The target is an acyl carrier protein from Nocardiopsaceae: MAEPLKMEEMVEIISTCAGVDTDPVTAATHTFEELGVDSLAVMGMVTEIEHRTGRRLAEGADSSPGPTDLLDLVNGTITKEA

The starting antibody Fv, with heavy (H:) and light (L:) chains each numbered sequentially: VH: EVQLQQSGPELVQPGASVKISCKTSGYTFTNQVIHWVKQSHGKSLEWIGGIITGEDITSYKQSFKDKATLTVDKSSSTAYMELNSLTSEDSAVYYCATGRFKYWGQGTLVTVSA VL: DILLTQSPAILSVSPGERVSFSCRASQSVSNLLHWFQQRINGSPRLLIEYATRRESGIPSRFSGSGSGTDFTLTINSVESEDIADYYCQQGYQQPFTFGSGTKLEIK

All structures and effects on binding described here are computed predictions, not measurements.

L:Phe96, in CDR-L3, rests against target His30. Does predicted binding get worse or better with L:F96L? Much worse, most likely. The variant cannot be placed reliably on the target, which suggests that leucine is a poor substitute for the broad, flat aromatic ring.

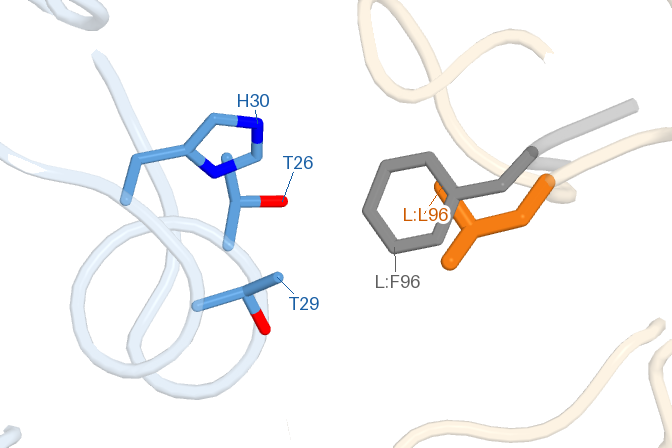
L:F96L beside target Thr26, Thr29 and His30, with the old side chain gray, the new one orange and target residues blue. The close-ups each come from a single predicted structure, whose polar contacts are dashed; the discussion ignores those that don't recur across predictions.

H:Ile57, in CDR-H2, touches target Glu8 and Pro24. Does H:I57Y confer improved recognition? Yes, predicted recognition improves, and this variant becomes the running best. Tyrosine keeps those contacts and adds target Val25, while H:Val33 gains contact with target Thr29. The ring probably covers the nonpolar proline and valine surface more fully.

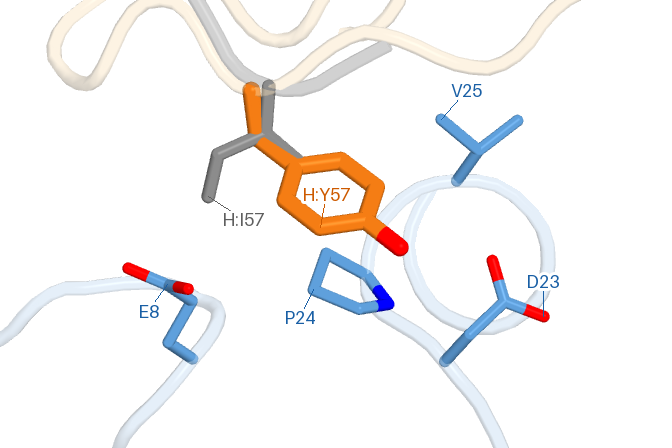
H:I57Y beside target Glu8, Asp23, Pro24 and Val25.

H:Phe29, in CDR-H1, makes no lasting contact with the target. What is the expected affinity change for H:F29Y? None to speak of, so phenylalanine stays. Tyrosine also sits away from the interface, where its added hydroxyl presumably has little to offer.

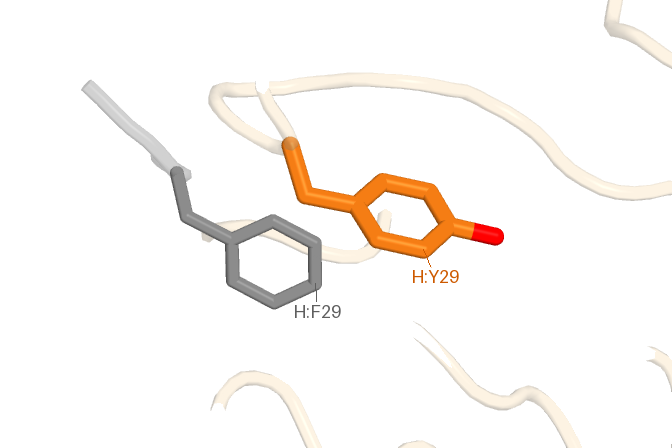
H:F29Y, with no target residue near enough to draw.

H:Ser59, in CDR-H2, grazes target Val25. Is binding predicted to get worse or better with H:S59I? Worse, most likely. Isoleucine packs against that valine, but H:Val33 loses target Thr29. The extra bulk may make a local contact at the expense of the surrounding fit.

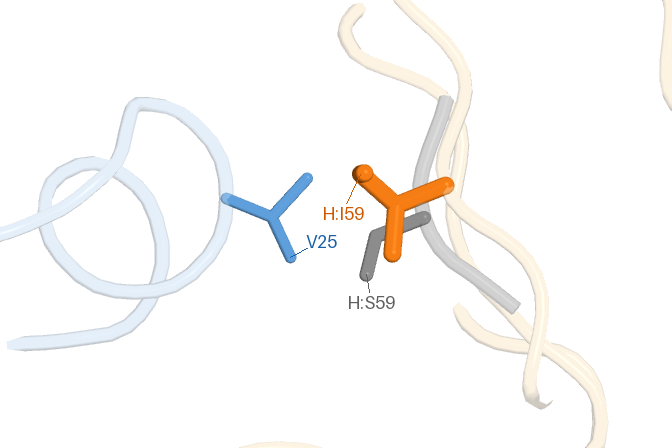
H:S59I beside target Val25.

H:Ile52, in CDR-H2, lies against target Met7 and Pro24. Does H:I52F improve recognition? No, predicted recognition worsens sharply. No dependable bound arrangement emerges, perhaps because the rigid ring is too large for the space isoleucine fills.

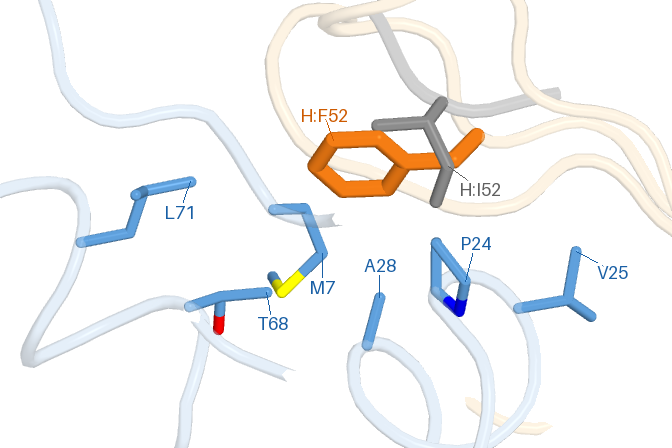
H:I52F among target Met7, Pro24, Val25, Ala28, Thr68 and Leu71.

What is the expected affinity change for H:I52L, which replaces the same isoleucine beside target Met7 and Pro24? A decrease. Leucine touches the same residues, so the contacts do not explain the loss. Together with the phenylalanine result, it suggests that isoleucine's particular shape matters beyond its hydrophobicity.

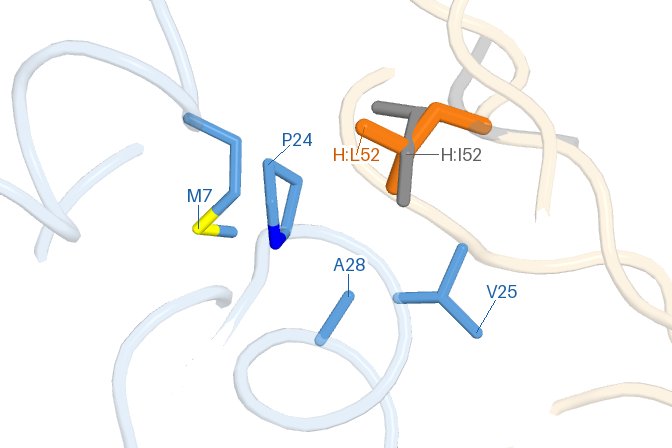
H:I52L beside target Met7, Pro24, Val25 and Ala28.

H:Val33, in CDR-H1, meets target Val25 and Thr29. Does modelled binding get worse or better with H:V33A? Most likely neither, and valine stays. Alanine touches target Ala28 instead, and this small nonpolar contact may make up for those it gives up.

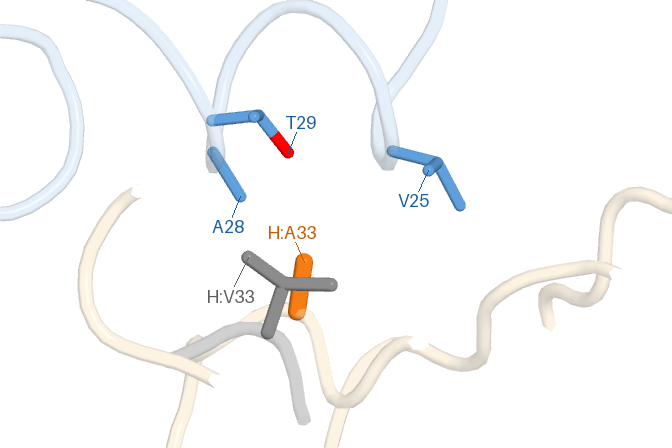
H:V33A beside target Val25, Ala28 and Thr29.

Does H:S59Q, replacing the serine that brushes target Val25, confer improved recognition? No, recognition is predicted to worsen. Glutamine makes fuller contact with the valine, as isoleucine does. Since a polar and a nonpolar replacement both lose ground, size is the likelier problem.

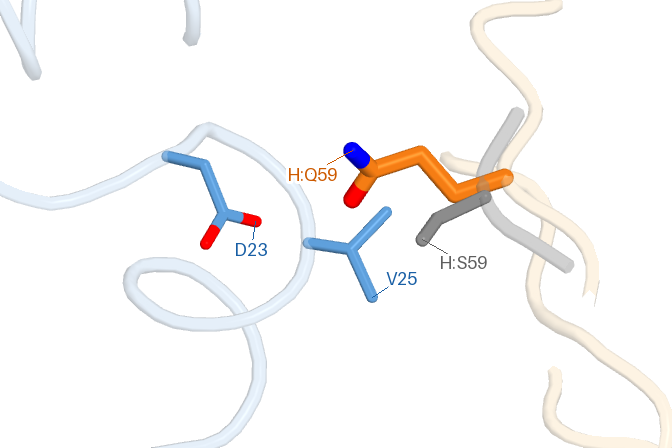
H:S59Q beside target Asp23 and Val25.

In the running best, L:Phe96 only skims target Thr26. What is the expected affinity change for L:F96M? A large decrease. As with leucine, the complex is too uncertain to read contacts from. The aromatic ring may support the shape of the binding site even where its direct contact is light.

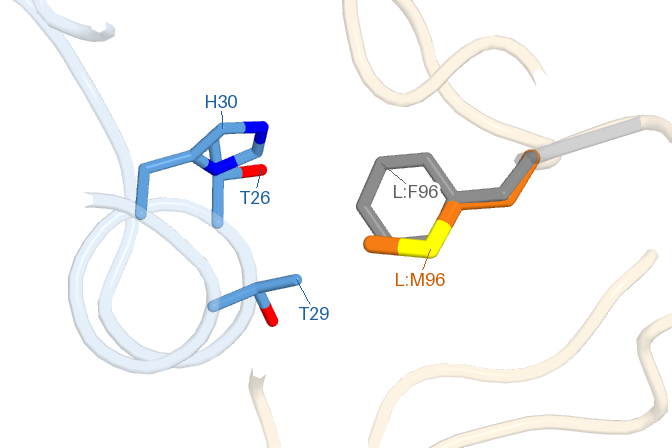
L:F96M, laid onto the earlier design's pose, beside target Thr26, Thr29 and His30.

H:Gly50, in CDR-H2, just reaches target Val25. Does predicted binding get worse or better with H:G50E? Far worse, most likely. The variant finds no convincing position on the target. Glutamate probably forces bulk and a poorly solvated charge into a space suited to glycine.

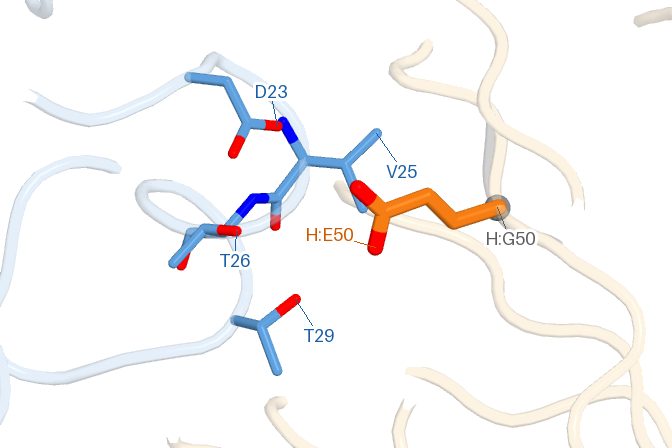
H:G50E, laid onto the earlier design's pose, beside target Asp23, Val25, Thr26 and Thr29.

H:Tyr57 spans target Glu8, Pro24 and Val25. Does H:Y57L improve recognition? No, computed recognition worsens greatly, and the binding arrangement becomes uncertain. Leucine may cover too little of the patch, though the similarly sized starting isoleucine does support a modelled complex, so shape probably counts too.

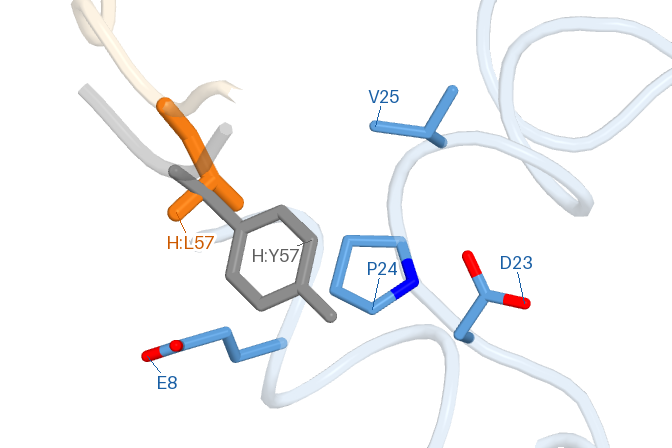
H:Y57L beside target Glu8, Asp23, Pro24 and Val25.

What is the expected affinity change for H:Y57R, at that same contact with target Glu8, Pro24 and Val25? A large decrease. Arginine could in principle pair with the glutamate, but no trustworthy complex results. A flexible, charged side chain seems a poor replacement for a ring lying on nonpolar surface.

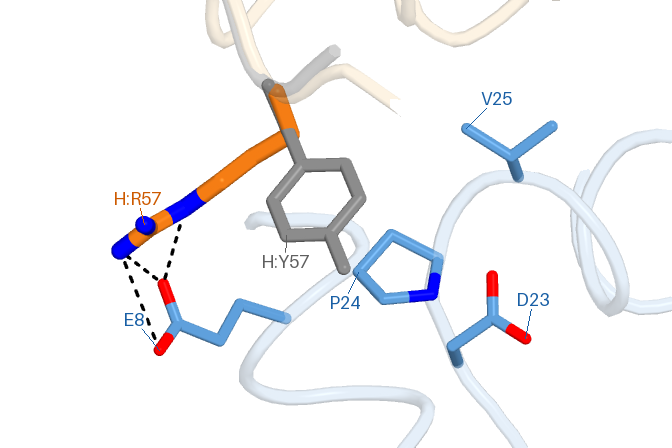
H:Y57R beside target Glu8, Asp23, Pro24 and Val25.

H:Arg100, in CDR-H3, leans on target Thr29 and His30. Is binding expected to get worse or better with H:R100S? Worse, most likely. Serine scarcely reaches target Thr29, and H:Val33 loses its contact there. Arginine's value appears to lie in its reach and packing surface, as it shows no salt bridge to the target.

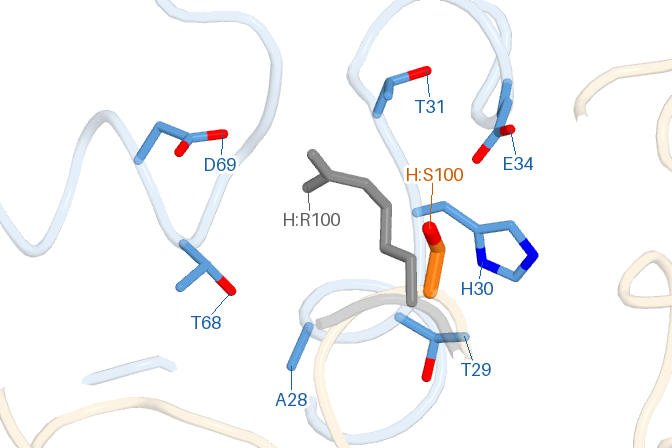
H:R100S with nearby target residues, including Thr29, His30, Thr31 and Glu34.

L:Gly91, in CDR-L3, has no consistent target contact in the running best. Does L:G91R confer improved recognition? No; predicted recognition is essentially unaffected, and the substitution is not kept. The arginine's backbone hydrogen-bonds to target His30, while H:Val33 loses target Thr29. The long side chain itself seems to add little.

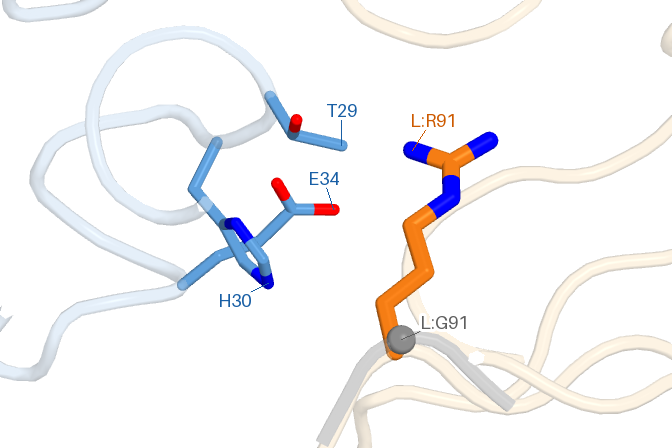
L:G91R beside target Thr29, His30 and Glu34.

H:Glu55, in CDR-H2, sits against target Lys6 and Met7 and hydrogen-bonds to the latter's backbone. Does predicted binding get worse or better with H:E55Y? Much worse, most likely. The antibody no longer has a well-defined placement. The carboxylate probably anchors the loop to the target backbone in a way that bulky, neutral tyrosine cannot.

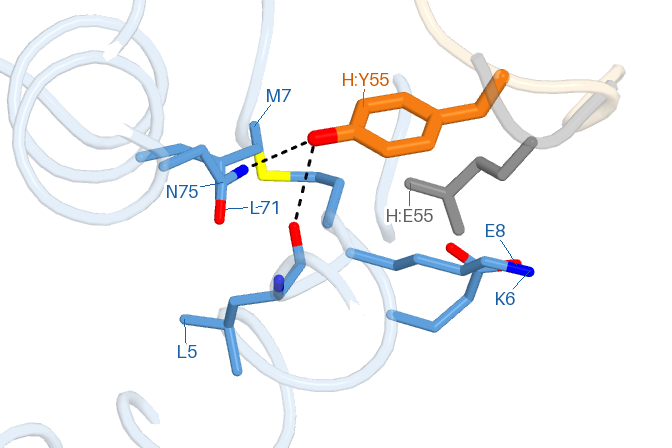
H:E55Y among target Leu5, Lys6, Met7, Glu8, Leu71 and Asn75.

L:Gln94, in CDR-L3, hydrogen-bonds to target Asp23. Does L:Q94N improve recognition? No, modelled recognition worsens. Asparagine keeps only a glancing contact with the aspartate. It carries the same amide on a chain one carbon shorter, apparently too short to hold the bond.

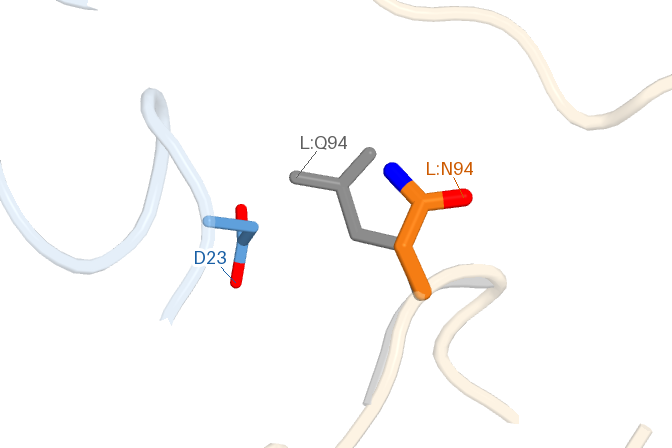
L:Q94N beside target Asp23, with the old binder laid onto the new pose.

What is the expected affinity change for L:G91F, at the glycine that lacks a stable target contact? A decrease. The new residue's backbone hydrogen-bonds to target His30, H:Arg100 gains a bond to that histidine's backbone, and H:Val33 loses target Thr29. These contacts do not readily explain the decline, though a rigid ring may be harder to accommodate than flexible arginine.

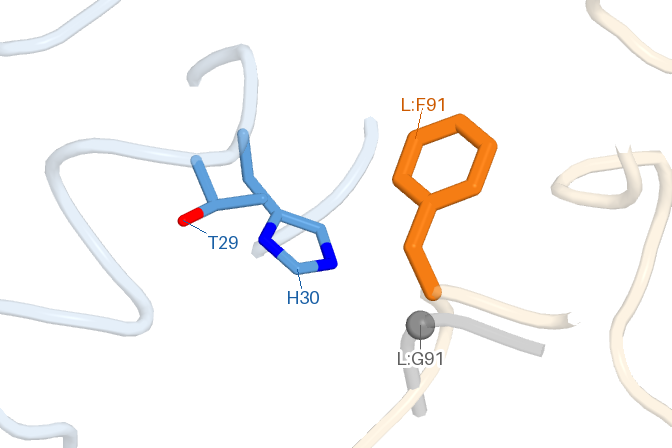
L:G91F beside target Thr29 and His30.

Does predicted binding get worse or better with L:G91T, replacing the same unengaged glycine? Better, most likely, and this variant becomes the running best. Threonine hydrogen-bonds to target His30 through both backbone and side chain, while H:Val33 loses target Thr29. The arginine and phenylalanine variants share that backbone bond and that loss, so the hydroxyl on a compact side chain is the likely advantage.

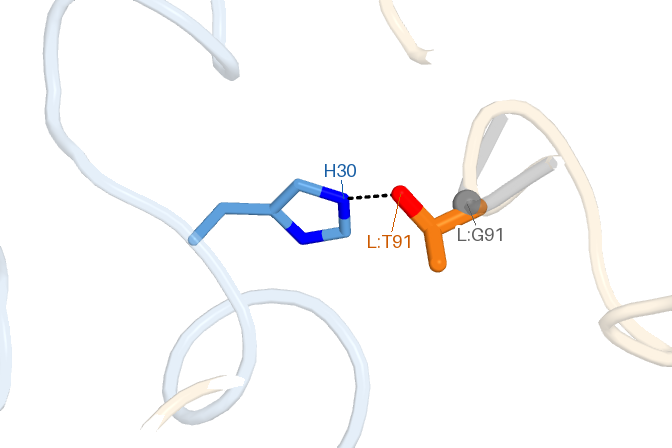
L:G91T beside target His30.

The best design overall carries H:I57Y/L:G91T and is predicted to bind far better than the start, with moderate confidence in its modelled interface: VH: EVQLQQSGPELVQPGASVKISCKTSGYTFTNQVIHWVKQSHGKSLEWIGGIITGEDYTSYKQSFKDKATLTVDKSSSTAYMELNSLTSEDSAVYYCATGRFKYWGQGTLVTVSA VL: DILLTQSPAILSVSPGERVSFSCRASQSVSNLLHWFQQRINGSPRLLIEYATRRESGIPSRFSGSGSGTDFTLTINSVESEDIADYYCQQTYQQPFTFGSGTKLEIK

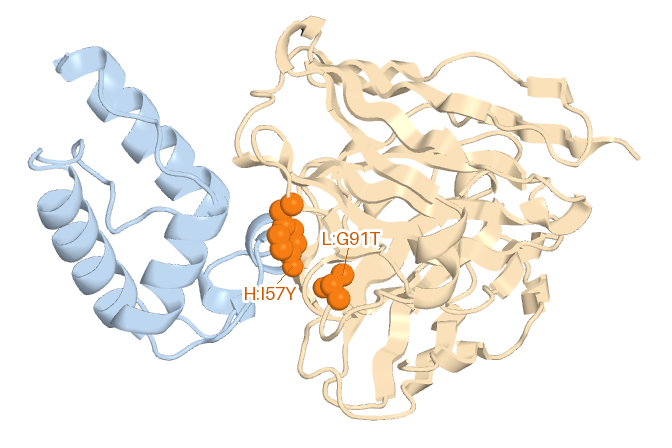
The whole final complex, with the target pale blue, the binder pale orange and side chains that differ from the start as orange spheres.

Against this target, the predictions favor closely fitted packing over its Pro24 and Val25, with tyrosine's ring at H:57 and isoleucine at H:52. Nearby H:Gly50 and H:Ser59 are best left small, while H:33 accepts valine or alanine. Around target Thr29 and His30, they favor aromatic L:Phe96, long H:Arg100 and a compact hydrogen-bonding side chain, L:Thr91. They also favor polar groups with enough reach: H:Glu55 for the target backbone at Met7, despite the like charge of target Glu8, and L:Gln94 for target Asp23.

The predictions argue against adding bulk at H:50 or H:59, reshaping H:Ile52, removing the rings at H:57 or L:96, introducing rings at H:55 or L:91, and shortening H:Arg100 or L:Gln94. An added contact appears to help only when the side chain also fits its surroundings.